Designing an antibody Fv against a Bacillota eL8-family protein

The target was a ribosomal protein eL8/eL30/eS12/Gadd45 domain-containing protein from Bacillota.

Target sequence: MERLNSKPHVVGLKQSGKAVRSGTAELAYIARDADMHVVFPFEKLCETKNIPIVYVNNMKELAKACRVDVPTAVAVLLTK

Starting Fv, numbered sequentially along each chain: VH: EVKLVESGGGLVQPGGSLRLACATSGFDFDEFGLSWVRQPPGKALEWLGFIAPEVLDFTTEYSASVKGRFTISRDNSQSSLYLQMNTLRAEDSATYYCAREDEEEPSIFEYWGQGTLVTVSA VL: DIVMTQSPSSLAVSAGEKVTMNCKSSQSLLVEYLGKNRLAWYQQKPGQSPKLLIYWGSTRYSGVPDRFTGSGSGTDFALTISSVQAEDLAVYYCKQSNSSITFGGGTKLEIK

Here is the predicted structure of the unmutated complex.
């Protein structure tokens, strides 16, 4: 998760989904306690696009790594 | 004004098929998740499946009770959602609702249609 | 699957009375690091579709009167109506969204 602190990234479902669909994602992060209607389709999208997934313990921990104040279900490291 | 209107319900024999429609208006159809939920007469609500927003490639998922028999599809030009029901059984008799999920709090059914009745009977 | 059990199945009260109905889940619905539960309450008036009342266990949905209060955590939840009004005649369903989606069997509220 240190890479989220120092590399270009996007946060949240809308921006992360867009990055994965457009081929600009290098690595996806998913919080284990996120809503199933987010987790399940986002996992399928990442698998279809061959984007590796790192699971984070919870949404609070992922939010902290992304420097946002709201619970964060998903985030994506950008290729550039 | 957000609207969801179900149609296509009716009487069908066991083993038959039926296609339900959910016509939507008053919101950007592609930006929201949508679910199908049914309610047998006098009984509890049962979630059947959902379709994810465009950002997640409109991915669908189903409850175990209907997986393999029911299919959710969409027509973006008509802002409409469909439920294809195959191999119908008596226990599929219910009022069928479509519901729009909240954008920020998924799995929360913010808006519901009025429902369409399906009766599976010999 | 998470089983949702509601009690009582029905009750009748006079307008102005306080009522509490219960919902139990077979597994914890608590999202520990948020301190919130993936539990919602829906109201279904006669002949109508359900309407959202409460989400996250205790958060009132926009426009819901403050006489409706959601409480509880983990596996035990309650919906309280502090002063029942005639328009509150309905069946109330709890719903979990922690693992798939499951509704309780409902509690029917009648007004004497």
């Amino acid at each position: 998760m240190e890479r989220l602190n120092s590399k270009p990234h996007v946060v949240g479902l809308k921006q992360s989904g867009k990055a994965v669909r457009s081929g600009t994602a290098e690595l996806a992060y998913i919080a284990r306690d996120a809503d199933m209607h987010v987790v399940f389709p986002f996992e399928k999208l990442c698998e279809t696009k061959n984007i590796p997934i790192v699971y984070v313990n919870n949404m609070k921990e992922l939010a902290k790594a992304c420097r946002v104040d709201v619970p964060t279900a998903v985030a994506v490291l950008l290729t550039k | 004004e957000v609207k969801l209107v179900e149609s296509g319900g009716g009487l069908v024999q066991p083993g038959g098929s039926l296609r339900l429609a959910c016509a939507t208006s008053g919101f950007d159809f592609d930006e929201f998740g949508l679910s199908w939920v049914r309610q047998p007469p006098g009984k509890a609500l049962e979630w059947l499946g959902f379709i994810a927003p465009e950002v997640l490639d409109f991915t669908t998922e189903y409850s175990a009770s209907v997986k393999g028999r029911f299919t959710i599809s969409r027509d973006n030009s008509q802002s409409s959602l469909y439920l294809q029901m195959n191999t119908l059984r008596a226990e599929d008799s219910a009022t069928y609702y479509c519901a729009r999920e909240d954008e920020e709090e998924p799995s929360i059914f913010e808006y519901w249609g009025q429902g369409t009745l399906v009766t599976v009977s010999a | 699957d998470i089983v949702m059990t509601q009690s009582p199945s029905s009750l009748a009260v006079s307008a102005g009375e306080k009522v509490t109905m219960n919902c139990k889940s077979s597994q914890s619905l608590l999202v520990e690091y948020l301190g919130k539960n993936r539990l919602a309450w829906y109201q279904q008036k006669p002949g109508q579709s359900p309407k959202l009342l409460i989400y996250w266990g205790s958060t009132r949905y926009s426009g819901v009167p403050d006489r409706f209060t959601g409480s509880g955590s983990g596996t035990d939840f309650a919906l309280t109506i502090s002063s029942v009004q005639a328009e509150d005649l309905a069946v109330y369903y709890c719903k979990q969204s922690n693992s798939s989606i499951t509704f309780g069997g409902g509690t029917k509220l009648e007004i004497k």

All structures and outcomes here were computed, and none was measured experimentally.

Trial 1. Heavy-chain p.Phe50His + light-chain p.Val31Lys gave a large predicted loss. Phe50, in CDR-H2, had rested against target His37 and Pro41, and Val31, in CDR-L1, against target Asp33. The variant could not be placed reliably, so the cost of making either hydrophobic residue polar was unclear.

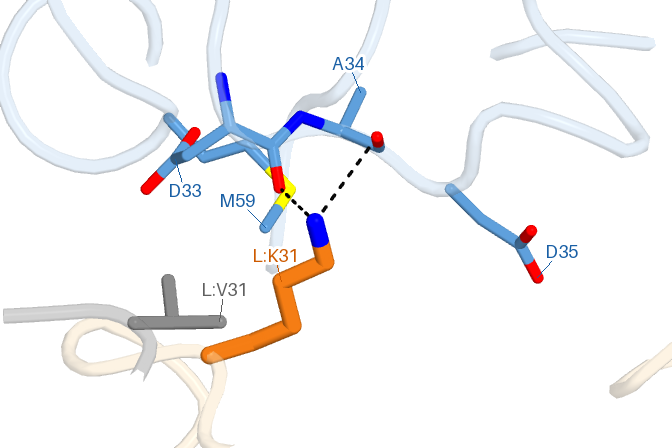
Light-chain p.Val31Lys near target Asp33 and Asp35, with the old side chain gray, the new one orange and target residues blue. These views use one predicted model apiece and draw its polar contacts as dashes; the description keeps to bonds found in a majority of the models.

Trial 2. With heavy-chain p.Glu103Arg + light-chain p.Tyr33Phe, predicted binding was essentially unchanged. Reversing the charge in CDR-H3 removed a salt bridge to target Lys14, while Phe33 kept the tyrosine's contact with target Asn58 and added target Lys60. Either both changes mattered little or they cancelled out. The starting design remained the current lead.

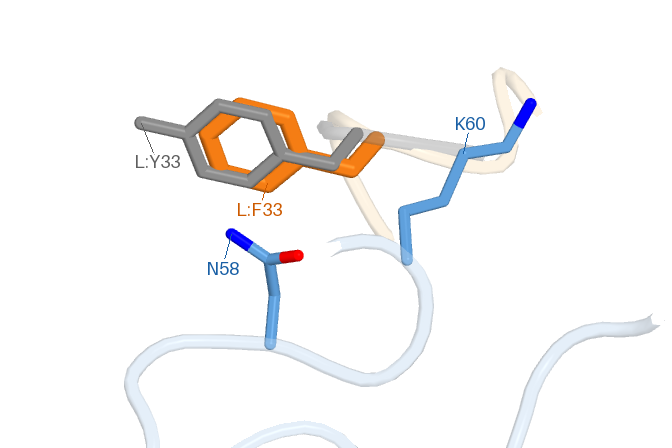
Light-chain p.Tyr33Phe with target Asn58 and Lys60.

Trial 3. Heavy-chain p.Phe50Gln + p.Ala52Phe came out far behind in the prediction, with no dependable binding mode. Both original residues had touched target Pro41. Removing the ring at position 50 may have weakened the packing, and a ring may have been too bulky for alanine's place.

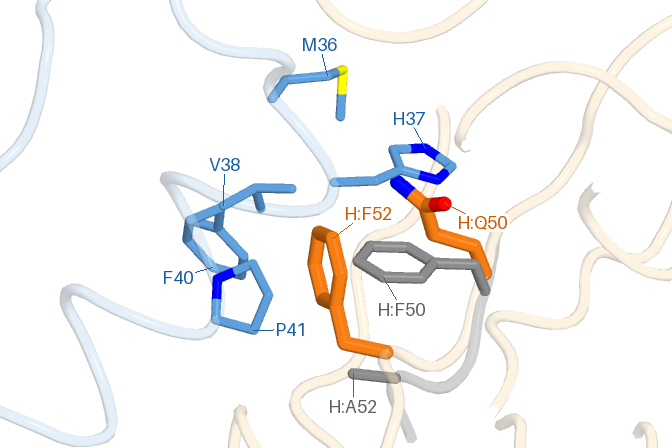
Heavy-chain p.Phe50Gln + p.Ala52Phe laid onto the earlier pose, near target His37 and Pro41.

Trial 4. Computed binding went up with heavy-chain p.Thr59Trp + p.Glu105Ser. Trp59 kept threonine's contacts with target Pro41 and Lys44 and also reached target Phe40, a helical surface suited to a broad aromatic ring. Position 105 made no lasting contact before or after, so tryptophan was the likelier cause, though it was not tested alone. Nearby, heavy-chain Glu61 gained a hydrogen bond to target His37 and light-chain Ile101 met target Met36, while heavy-chain Phe50 and Ala52 eased off target Pro41. This became the current lead.

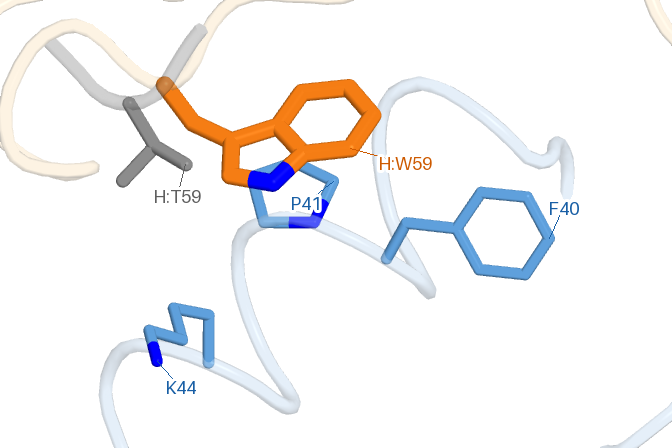
Heavy-chain p.Thr59Trp with target Phe40, Pro41 and Lys44.

Trial 5. Heavy-chain p.Val55Ile + light-chain p.Ser100Arg was predicted to bind worse. Ile55 extended valine's packing from target Gly17 and Lys18 to Arg21. Arg100, in CDR-L3, only grazed target Met36, as serine had, but the new contacts of heavy-chain Glu61 and light-chain Ile101 vanished. The long, charged arginine may have unsettled that area.

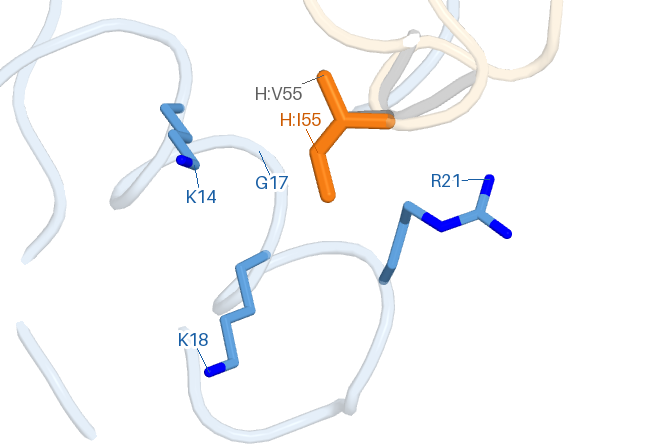
Heavy-chain p.Val55Ile with target Gly17, Lys18 and Arg21.

Trial 6. Predicted binding was sharply reduced by heavy-chain p.Glu31Gln + p.Phe50Ile, and the position of the Fv became uncertain. Glu31, in CDR-H1, had formed a salt bridge with target Lys14, which neutral glutamine cannot do. Isoleucine was hydrophobic but lacked the flat ring that had met target His37. Either change could have been responsible.

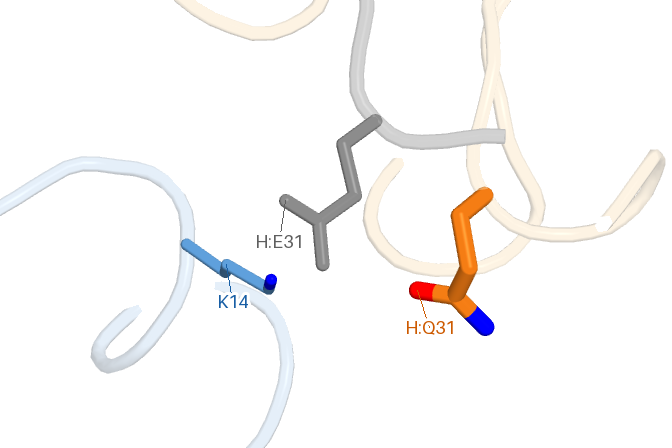
Heavy-chain p.Glu31Gln beside target Lys14.

Trial 7. Heavy-chain p.Phe50Glu + p.Asp57Glu brought a large predicted loss and no convincing complex. In the current lead, Asp57 formed a salt bridge with target Arg21, and glutamate preserved that charge on a longer side chain. Replacing the ring against target His37 with an acid was the harsher change and the likelier culprit.

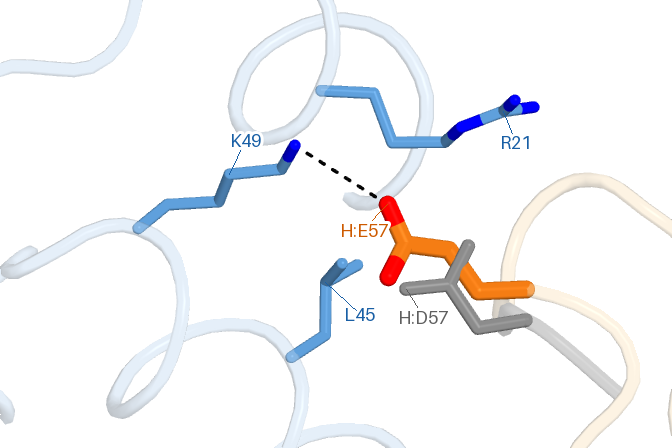
Heavy-chain p.Asp57Glu near target Arg21, Leu45 and Lys49.

Trial 8. For heavy-chain p.Glu54Tyr + p.Leu56Tyr, computed binding went down steeply. Leu56 had nestled among target Leu13, Pro41 and Phe42. Tyr56 kept these contacts, reached target Gly17 and Leu45, and hydrogen-bonded to the target's Leu13 backbone. However, Tyr54 only brushed target Arg21, losing a backbone hydrogen bond, and heavy-chain Glu61, heavy-chain Pro106 and light-chain Ile101 lost contacts with target His37, Asp35 and Met36, respectively. The larger rings may have shifted the whole Fv.

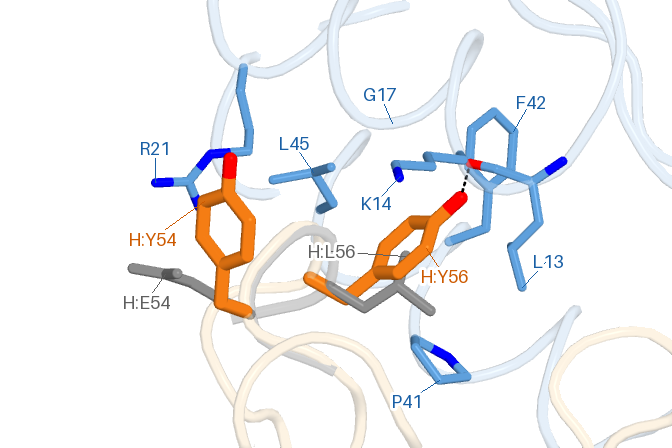
Heavy-chain p.Glu54Tyr + p.Leu56Tyr with target Leu13, Arg21, Pro41 and Phe42.

Trial 9. Light-chain p.Arg38Thr + p.Ser100Tyr was predicted to bind much worse and found no reliable placement. Arg38, in CDR-L1, had held an acidic target loop through a salt bridge to Asp35 and a hydrogen bond to the Asp33 backbone. Threonine has neither the charge nor the reach for that role, and tyrosine may also have crowded the space near target Met36.

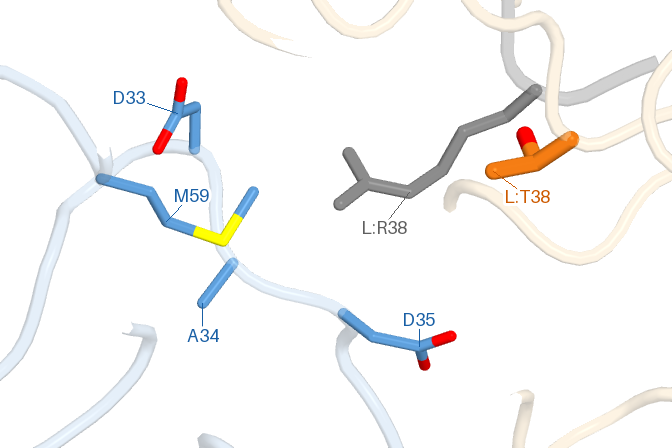
Light-chain p.Arg38Thr near target Asp33, Ala34 and Asp35.

Trial 10. Heavy-chain p.Asp57Gly + light-chain p.Leu34Gly came out behind in the prediction. Gly57 gave up the salt bridge to target Arg21, and Gly34 lost leucine's packing against target Met59 and Pro71. Light-chain Tyr33 found new contacts, but light-chain Arg38 lost its salt bridge to target Asp35, suggesting that CDR-L1 had slipped.

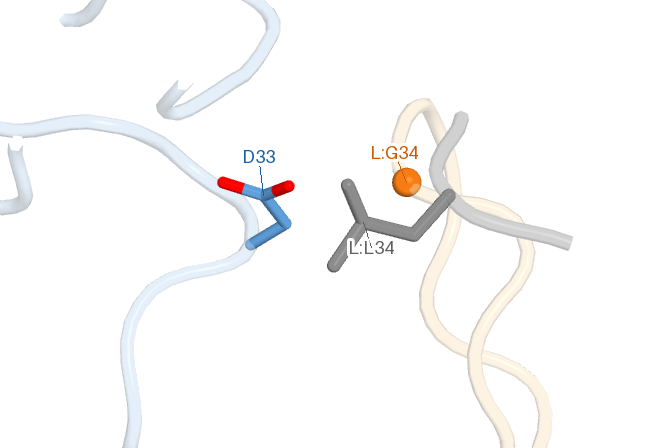
Light-chain p.Leu34Gly near target Asp33, with the old binder laid onto the new pose.

Trial 11. With heavy-chain p.Leu56Glu + light-chain p.Ile101Val, predicted binding was greatly reduced, leaving no trustworthy pose. Glutamate put a charge where leucine had met the hydrophobic target residues Leu13, Pro41 and Phe42. That probably cost more than trimming the side chain against target Met36.

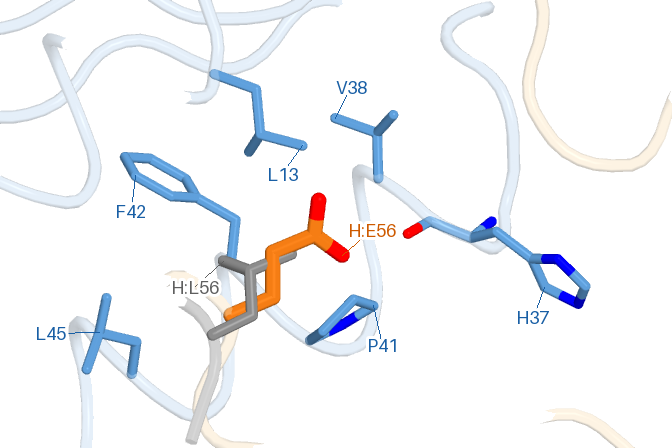
Heavy-chain p.Leu56Glu laid onto the earlier pose, near target Leu13, Pro41 and Phe42.

Trial 12. Heavy-chain p.Glu54Tyr + light-chain p.Ile101Tyr fell far behind in the prediction. Tyr54 packed against and hydrogen-bonded to target Arg21, and Tyr101 did likewise with target His37 in place of isoleucine's contact with target Met36. Meanwhile, heavy-chain Glu61 and Ser107 lost their hydrogen bonds to that histidine, so Tyr101 may have displaced better partners. Tyr54, shared with trial 8, was also suspect.

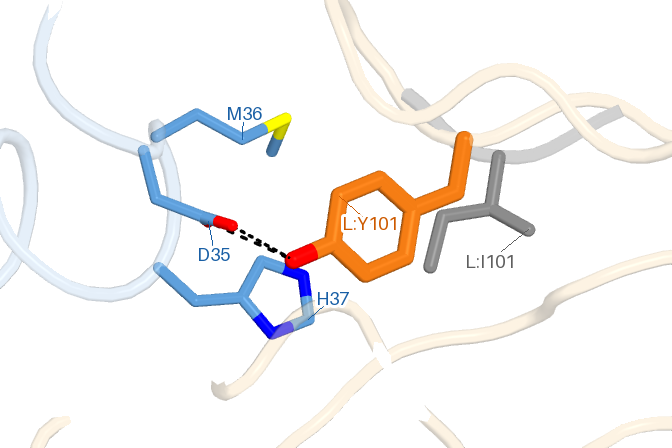
Light-chain p.Ile101Tyr with target Asp35, Met36 and His37.

Trial 13. Heavy-chain p.Phe50Ser + light-chain p.Ser99Leu produced a large predicted loss, and the Fv had no well-defined position. Ser99, in CDR-L3, had only skimmed target Met36, and leucine may not have fitted there. The small Ser50 probably left a gap beside target His37, consistent with the other variants lacking Phe50.

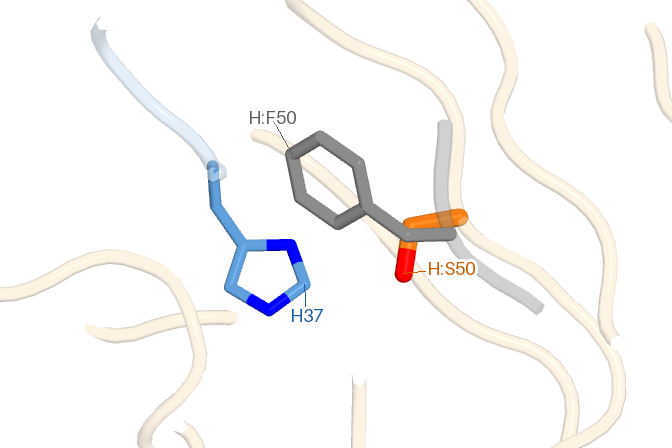
Heavy-chain p.Phe50Ser beside target His37.

Trial 14. Heavy-chain p.Val55Ile + light-chain p.Tyr33Ser gave a predicted gain. Ile55 again added target Arg21 to its packing, while the compact Ser33 stayed against target Asn58 and gained a hydrogen bond to target Asp33. Their shares could not be separated, but the result pointed to light-chain Arg100 as the problem in trial 5. Both mutations joined the current lead.

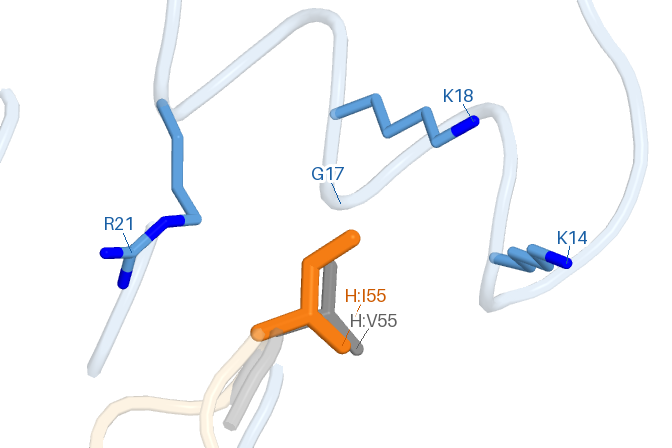
Heavy-chain p.Val55Ile alongside target Gly17, Lys18 and Arg21.

Trial 15. Predicted binding was improved by heavy-chain p.Ala52Ser + p.Pro53Ile. Ser52, like alanine, made only glancing contact with target Pro41. Ile53 packed against target Lys14, whereas proline had made no consistent contact. Heavy-chain Glu31 and Ile55 also gained backbone hydrogen bonds with target Lys14 and Arg21, respectively. Removing proline may have let CDR-H2 settle closer to the helix. Both mutations were kept.

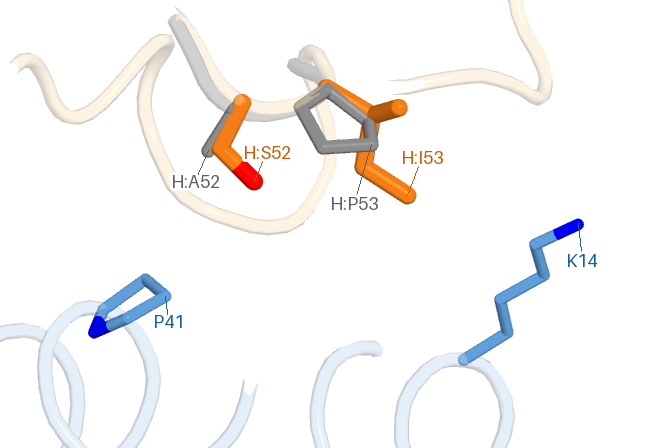
Heavy-chain p.Ala52Ser + p.Pro53Ile with target Lys14 and Pro41.

The best design overall came from trial 15. It carried heavy-chain p.Ala52Ser + p.Pro53Ile + p.Val55Ile + p.Thr59Trp + p.Glu105Ser and light-chain p.Tyr33Ser, and was predicted to bind far better than the start, with a confidently modelled interface.

Final sequence: VH: EVKLVESGGGLVQPGGSLRLACATSGFDFDEFGLSWVRQPPGKALEWLGFISIEILDFWTEYSASVKGRFTISRDNSQSSLYLQMNTLRAEDSATYYCAREDEESPSIFEYWGQGTLVTVSA VL: DIVMTQSPSSLAVSAGEKVTMNCKSSQSLLVESLGKNRLAWYQQKPGQSPKLLIYWGSTRYSGVPDRFTGSGSGTDFALTISSVQAEDLAVYYCKQSNSSITFGGGTKLEIK

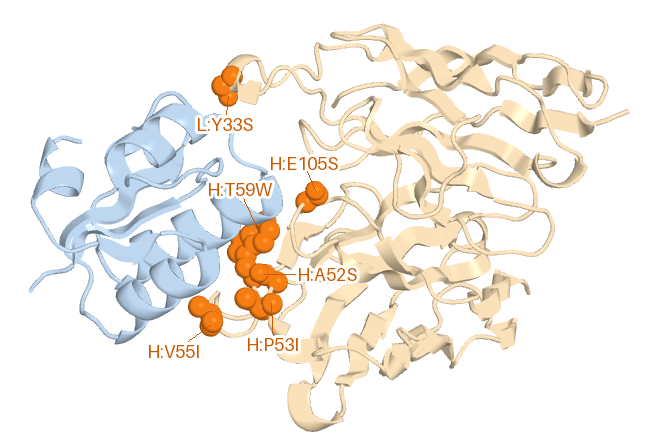
The final complex, with the target pale blue, the binder pale orange and side chains that differ from the start as orange spheres.

On this target's helices, the predictions favored hydrophobic heavy-chain side chains: Phe50 against target His37, Leu56 among target Leu13, Pro41 and Phe42, and Trp59 across target Phe40, Pro41 and Lys44. Isoleucines at heavy-chain 53 and 55 covered the stretch from target Lys14 to Arg21. On the light chain, Leu34 suited target Met59 and Pro71, and Ile101 suited target Met36.

Around that packing, they favored complementary polar groups. Heavy-chain Glu31 and Asp57 paired with target Lys14 and Arg21, and heavy-chain Glu61, Glu101 and Ser107 hydrogen-bonded to target His37. Light-chain Arg38 and Ser33 engaged the acidic target loop at Asp33 and Asp35.

The predictions argued against replacing heavy-chain Phe50, putting a charge at heavy-chain 56, tyrosine at heavy-chain 54 or 56, shortening light-chain Arg38 or Leu34, and adding bulk at light-chain 99 to 101. Because mutations always came in pairs, each preference is an inference. Extra contacts were favored only when they left the hydrogen bonds around target His37 intact.